Ranking minibinder mutants against BU052

The target is the uncharacterized protein BU052 from Buchnera aphidicola subsp. Acyrthosiphon pisum.

Target sequence: MQDVIFFLSKHILLISIWIFCFIAAVFFITRTLLSKSKMINNFQAIKLINQDKAIVVDTRSLESFKEGHILNSINVPLKNIFLGKIKEIEIYKMFPIILVLSDTYKVNACIKKFFEYGFNRVYILKNGLYYWKTDNLPLIVNDK

Starting binder: SIKVVFKILEEGNKKSLKLLAQILATDARIDAIEKEIDKTMEELAKDPDDDKELDEKLRKLDEEYEAKQDKLESLIIKLAKTQAATLIAAANN

Here is the predicted structure of the unmutated complex.
Amino acid sequence: MQDVIFFLSKHILLISIWIFCFIAAVFFITRTLLSKSKMINNFQAIKLINQDKAIVVDTRSLESFKEGHILNSINVPLKNIFLGKIKEIEIYKMFPIILVLSDTYKVNACIKKFFEYGFNRVYILKNGLYYWKTDNLPLIVNDK
Amino acid sequence: SIKVVFKILEEGNKKSLKLLAQILATDARIDAIEKEIDKTMEELAKDPDDDKELDEKLRKLDEEYEAKQDKLESLIIKLAKTQAATLIAAANN
């Protein structure tokens, strides 16, 4: 009896350390789960547009936008996003946003800016318009 | 036996603390990279002349960011597995 009590009291630190590491593990797992699933394919994008009224924001140059873009998408060049010139989309903060980008290495910074501006549901169209075109999905061409 | 259980806890805790230290260091590096990416993007957006140096810097920063995110996720999984393995081993003794 006394030996068991003495043994446990000497090793209470080991139990406390395990519990601390367990809480840390749960924290990091939870944080990871809450931040996942930013990238969507064409089918998921169409579903969001039709079912959740998602807004497509095309961050390409105006020239690229005029040559072909998704129906009802809004052109906000990436430069304007980083300068805070986003008046065209400010009313859509409560809507799911689907971003079209040409450069993969600018995706993370763009997503972060949208969250800083108060957008809550931000998605990236996988491979921009490349897969959209490859799947023969419709594009709108502006003459202007 | 009880002594075996505490030996299992001691060895598991060593592993878990080492992993947690690596997680915290990797997480801190990710935060630093994010800040540098933001700064570089703002510089690139404000400069009307395309700057190959800033664009290449951004490419390298994003490459490191993705690598560190993958490492962080791997370390988190290892920590969870270590915690579970320690508990299972203790319960079986």

All structures and binding effects here are computed from modelled interfaces, not measured.

What is the expected effect of giving the binder tyrosine in place of Phe6, glutamine in place of Glu10, aspartate in place of Glu34 and arginine in place of Tyr65?

Prediction: Enhanced binding, making this mutant the best design so far. The ring at position 6 trades the target's Phe7 for Lys10, while position 65 loses steady contact with the target's Asn108. No single edit can take the credit here.

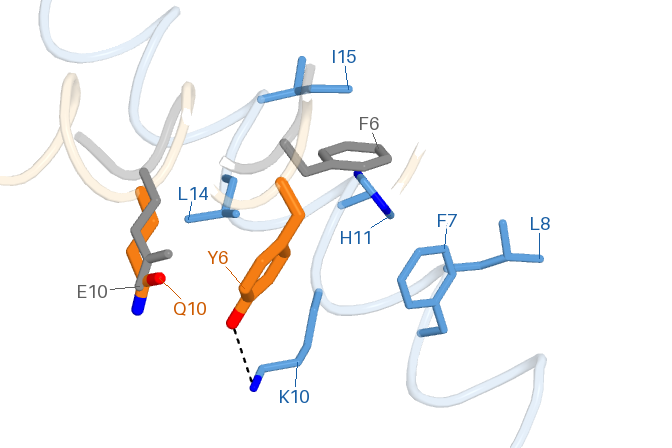
Tyrosine in place of Phe6 and glutamine in place of Glu10 (old gray, new orange), near target Phe7, Lys10, His11 and Leu14 (blue). Here and below, any dashes link polar atoms that lie close in one sampled model; only those that persist from model to model count as bonds in the text.

Glutamate in place of Ile2, alanine in place of Lys3, phenylalanine in place of Leu9 and glutamate in place of Gln10 would impair recognition. True?

Prediction: Not true; recognition stays about level, and the edits are dropped. Binder Glu2 forms a salt bridge with target Lys10, and binder Phe9 reaches more hydrophobic surface, without net benefit.

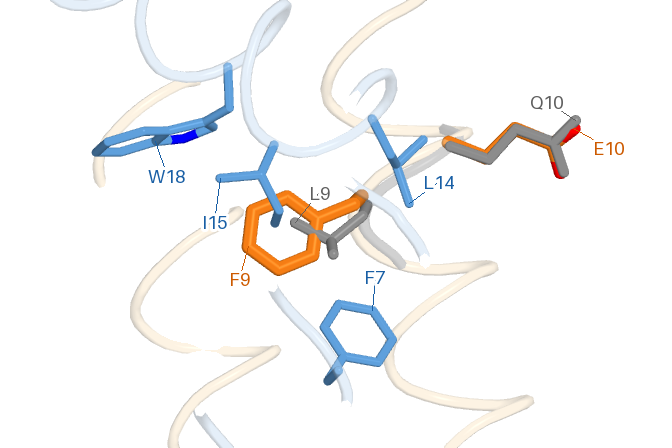
Phenylalanine in place of Leu9 and glutamate in place of Gln10, near target Phe7, Leu14, Ile15 and Trp18.

Do glutamate in place of Asp34, valine in place of Met41 and methionine in place of Asp55 weaken or strengthen binding?

Prediction: Neither, so none is kept. Position 55 loses a salt bridge to target Lys106 but escapes the like charge of target Asp103, possibly an even trade.

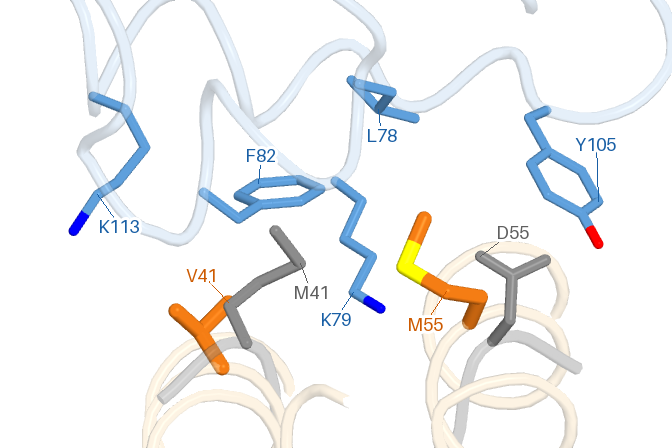
Methionine in place of Asp55 and valine in place of Met41, near target Leu78, Phe82 and Tyr105, with the old binder overlaid on the new pose.

True or false: glutamate in place of Ile2, alone, would favor binding?

Prediction: False; binding is essentially unaffected, and Ile2 stays. New polar bonds to the target's Lys10 and His11 may only repay the cost of pulling water off the glutamate.

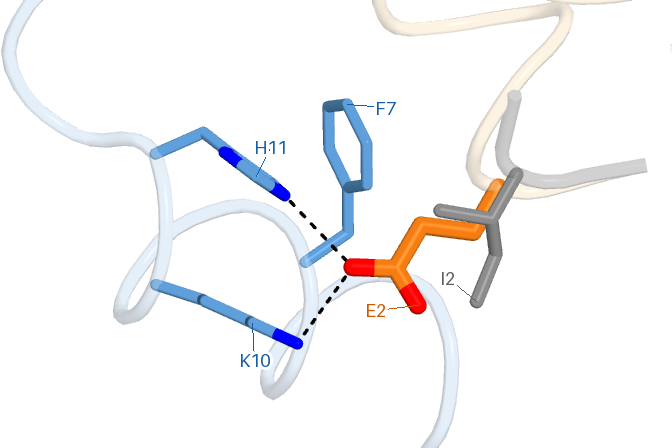
Glutamate in place of Ile2, near target Phe7, Lys10 and His11.

What should phenylalanine in place of Ser16 do to binding?

Prediction: Diminish it greatly, so Ser16 stays. The ring keeps target Cys21 and reaches Ala25, but binder Ile2, Tyr6 and Leu17 lose contacts, suggesting that its bulk unseats the helix.

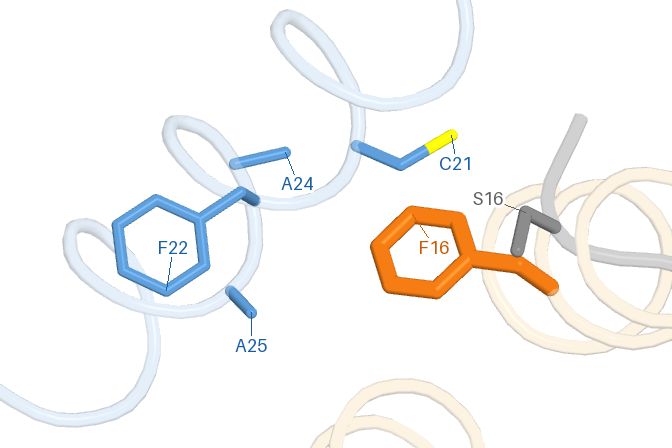
Phenylalanine in place of Ser16, near target Cys21 and Ala25.

Glutamate in place of Tyr6, leucine in place of Asp62 and aspartate in place of Glu73 would impair recognition. True?

Prediction: True, and the mutant is set aside. It gives up packing against target Leu14, a hydrogen bond to target Asn108 and a salt bridge to target Lys36. Any of these could matter.

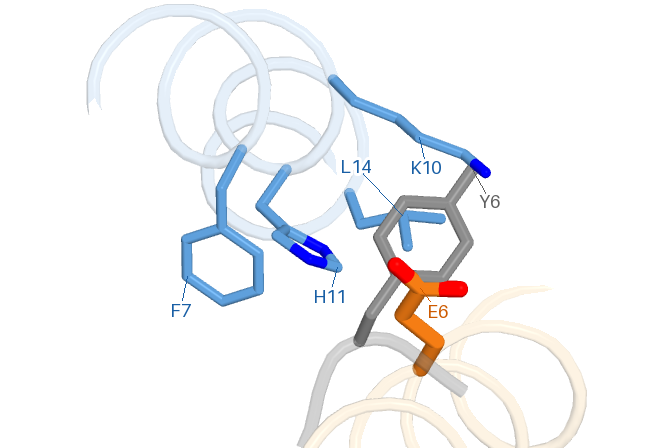
Glutamate in place of Tyr6, near target Lys10, His11 and Leu14.

Does isoleucine in place of Glu42 weaken or strengthen binding?

Prediction: It strengthens binding and is carried forward. The glutamate only grazes target Lys113, whereas isoleucine rests against target Phe82, whose ring probably prefers a nonpolar neighbor. Binder Asp34 now pairs with target Lys112, and binder Asp38 switches to Lys113.

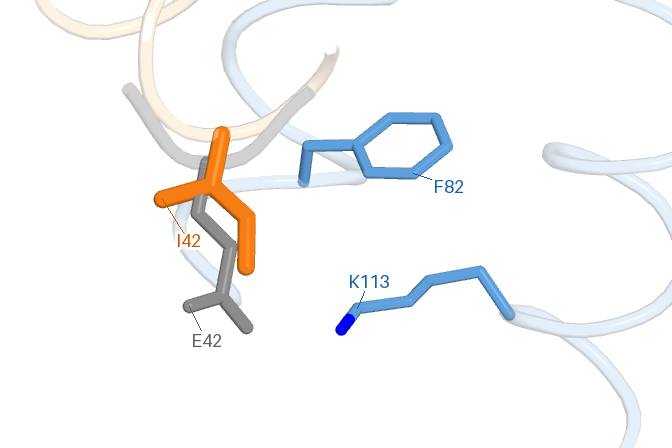
Isoleucine in place of Glu42, near target Phe82 and Lys113.

True or false: relative to the best design so far, tryptophan in place of Leu87 would favor binding?

Prediction: False; binding is about the same, and Leu87 stays. Either side chain lies against target Trp18, so leucine seems sufficient.

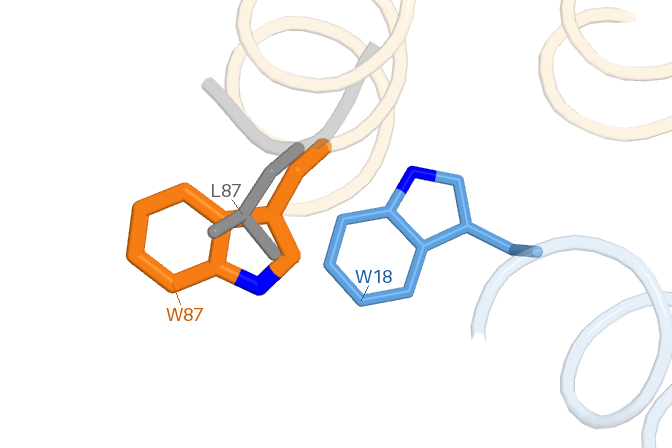
Tryptophan in place of Leu87, near target Trp18.

How is tyrosine in place of Arg65 expected to affect binding?

Prediction: Binding falls sharply, so Arg65 stays. Arginine merely brushes target Asn108 and tyrosine hydrogen-bonds to target Lys112, so the local contacts do not explain this. Binder Ile42 does lose target Phe82, which may contribute. This reversal suggests that Arg65 helps the first mutant.

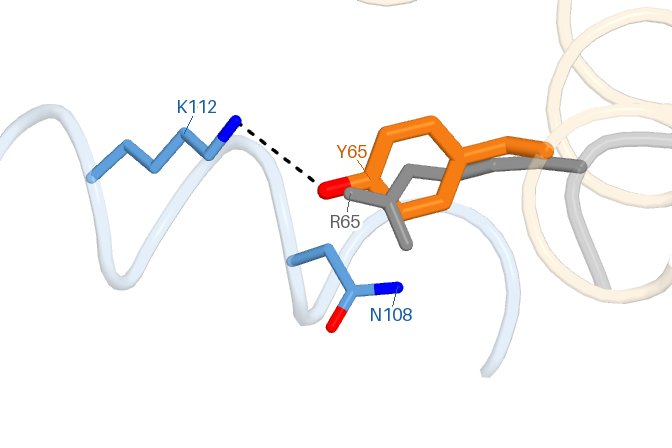
Tyrosine in place of Arg65, near target Asn108 and Lys112.

Leucine in place of Arg59 would impair recognition. True?

Prediction: True, so Arg59 is retained. Both residues touch target Tyr105, leaving the cause unclear, although binder Tyr6 and Asp34 lose contacts elsewhere.

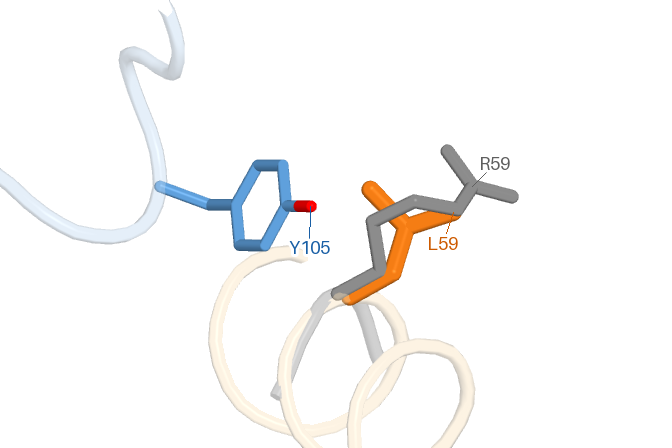
Leucine in place of Arg59, near target Tyr105.

Does glutamine in place of Asp27 weaken or strengthen binding?

Prediction: Neither, and Asp27 remains. A hydrogen bond replaces the salt bridge to target Arg31, suggesting that a neutral polar partner is enough.

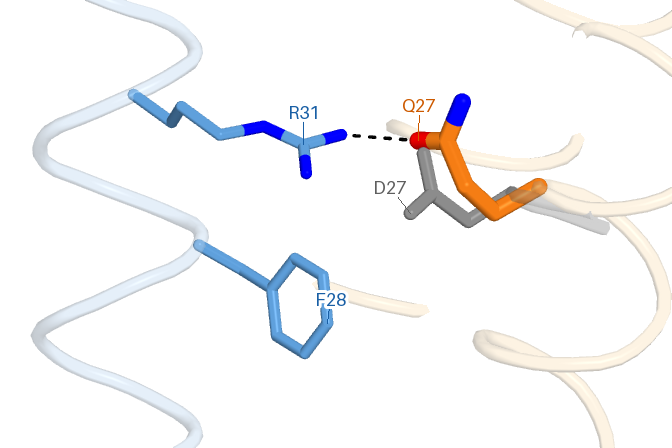
Glutamine in place of Asp27, near target Phe28 and Arg31.

True or false: arginine in place of Tyr6, leucine in place of Lys46, aspartate in place of Ile76 and methionine in place of Ala80 would favor binding?

Prediction: False; together they disfavor it and are dropped. Binder Arg6 puts positive charge beside target Lys10, while binder Asp76 loses target Ile29 and brings charge to a hydrophobic patch. Both are plausible causes, but neither is isolated.

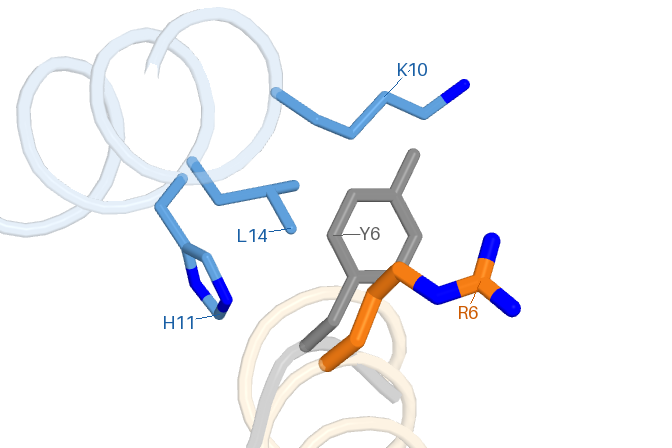
Arginine in place of Tyr6, near target Lys10, His11 and Leu14.

What effect is expected from glutamate in place of Asp27?

Prediction: Essentially none, so Asp27 stays. The longer acid keeps the salt bridge to target Arg31 and touches Phe28, while binder Leu24 loses that ring. The position appears tolerant of either length.

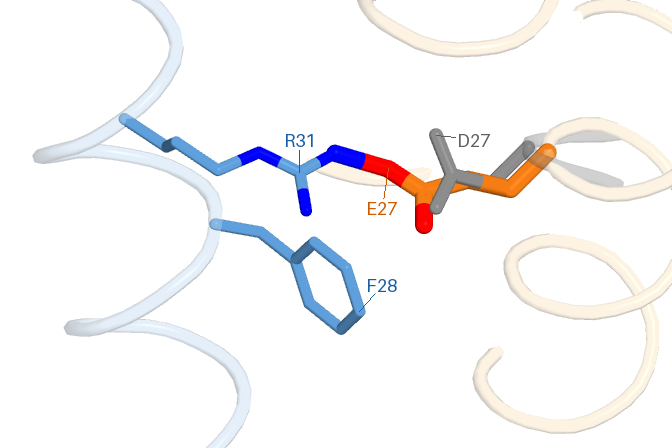
Glutamate in place of Asp27, near target Phe28 and Arg31.

Leucine in place of Ile2, glutamine in place of Ile23 and phenylalanine in place of Ile76 would impair recognition. True?

Prediction: True, and severely, so none is kept. Binder Gln23 sets a polar group against target Phe28, and binder Phe76 leaves that ring for target Ala25. Disturbed hydrophobic packing may be responsible, though the edits cannot be separated.

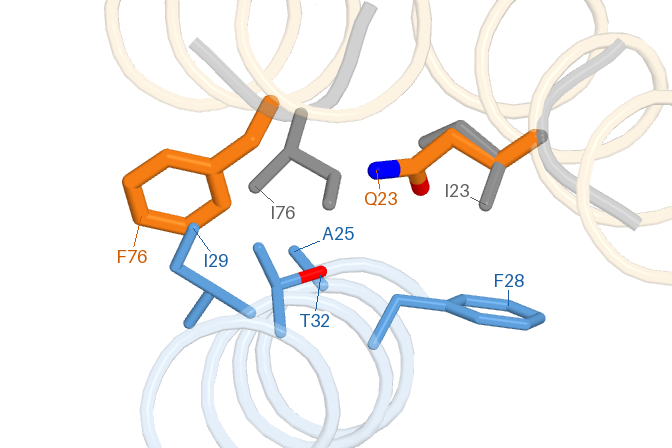
Phenylalanine in place of Ile76 and glutamine in place of Ile23, near target Ala25, Phe28 and Ile29.

Do methionine in place of Gln10, methionine in place of Arg59, tryptophan in place of Gln83 and tyrosine in place of Thr86 weaken or strengthen binding?

Prediction: They weaken it and are discarded. The new rings reach no additional target residues, and position 83 loses some hydrogen bonding to target Trp18. Removing binder Arg59 may also hurt, as it does with leucine.

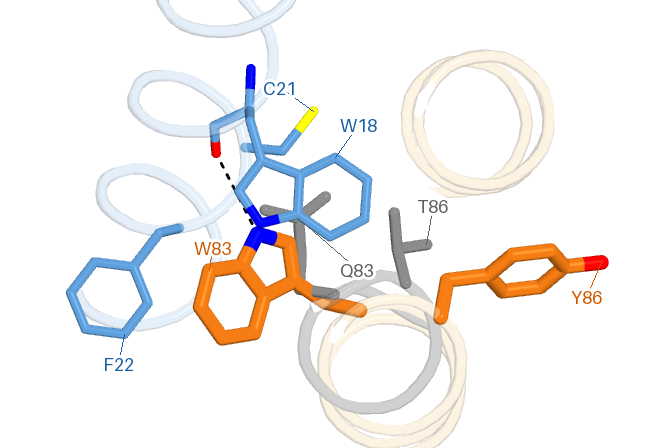
Tryptophan in place of Gln83 and tyrosine in place of Thr86, near target Trp18, Cys21 and Phe22.

True or false: glutamate in place of Ile2, phenylalanine in place of Leu9 and glutamate in place of Asp47 would favor binding?

Prediction: False; binding hardly changes, and the best design so far stands. Binder Glu2 and Phe9 add contacts, perhaps offset by binder Tyr6 releasing target Lys10. Position 47 bonds to target Lys79 through its backbone either way.

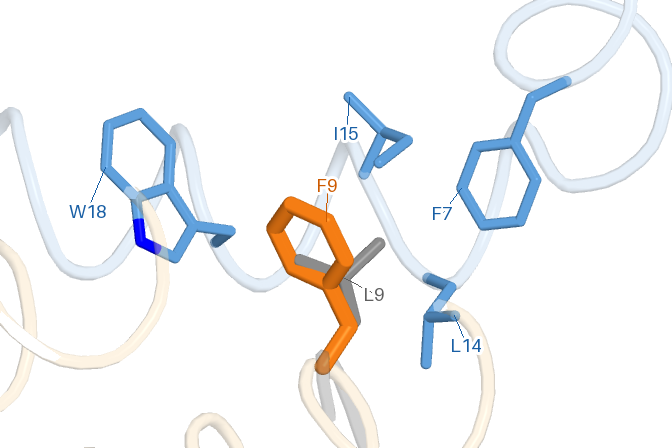
Phenylalanine in place of Leu9, near target Phe7, Leu14, Ile15 and Trp18.

What is the expected effect of glutamate in place of Ile2, phenylalanine in place of Leu9 and isoleucine in place of Leu58?

Prediction: Slightly enhanced binding, and the edits are kept. Binder Glu2 again pairs with target Lys10, and binder Phe9 extends beyond target Leu14 to Phe7, Ile15 and Trp18. Earlier mutants with this pair come out level, and position 58 meets target Tyr105 before and after, so the contacts leave the small gain unexplained.

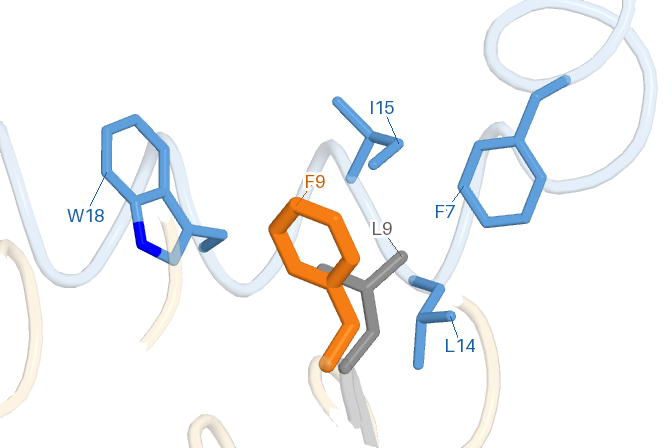
Phenylalanine in place of Leu9, near target Phe7, Leu14, Ile15 and Trp18.

This mutant is the best overall and is predicted to bind far better than the start. It carries the new residues Glu2, Tyr6, Phe9, Gln10, Asp34, Ile42, Ile58 and Arg65.

Final binder: SEKVVYKIFQEGNKKSLKLLAQILATDARIDAIDKEIDKTMIELAKDPDDDKELDEKIRKLDEEREAKQDKLESLIIKLAKTQAATLIAAANN

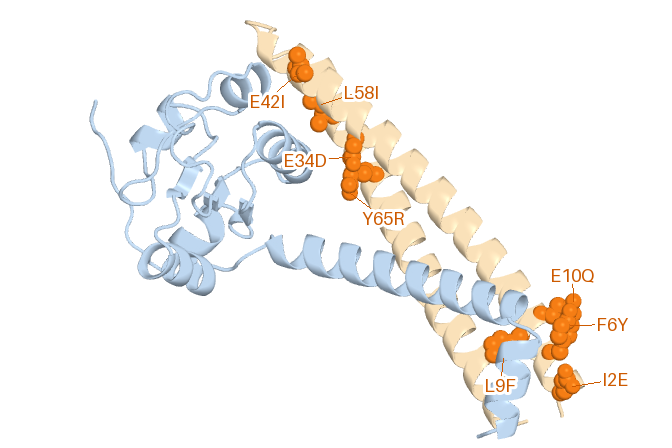
The final complex, with the target pale blue, the binder pale orange and side chains that differ from the start as orange spheres.

The predictions favor a closely fitted, largely nonpolar face along the target helix from Phe7 to Ile29. On the binder, that means an aromatic ring at 6, a small residue at 16, hydrophobic side chains at 9, 17, 20, 23, 24, 76 and 87, and Asn13 and Gln83 hydrogen-bonding to the target backbone. Binder position 27 accepts either acid or glutamine opposite target Arg31.

Around the target's Phe82, Tyr105 and nearby lysines, the best-supported binder choices are isoleucine at 42 and arginine at 59 and 65, with acids at 34, 38 and 55 supplying modelled salt bridges. Single edits argue against phenylalanine at 16, leucine at 59 and tyrosine at 65. Combined edits warn, less firmly, against charge at 6, polarity at 23, an acid or ring at 76, and large rings at 83 and 86. Extra contacts alone do not reliably improve predicted binding.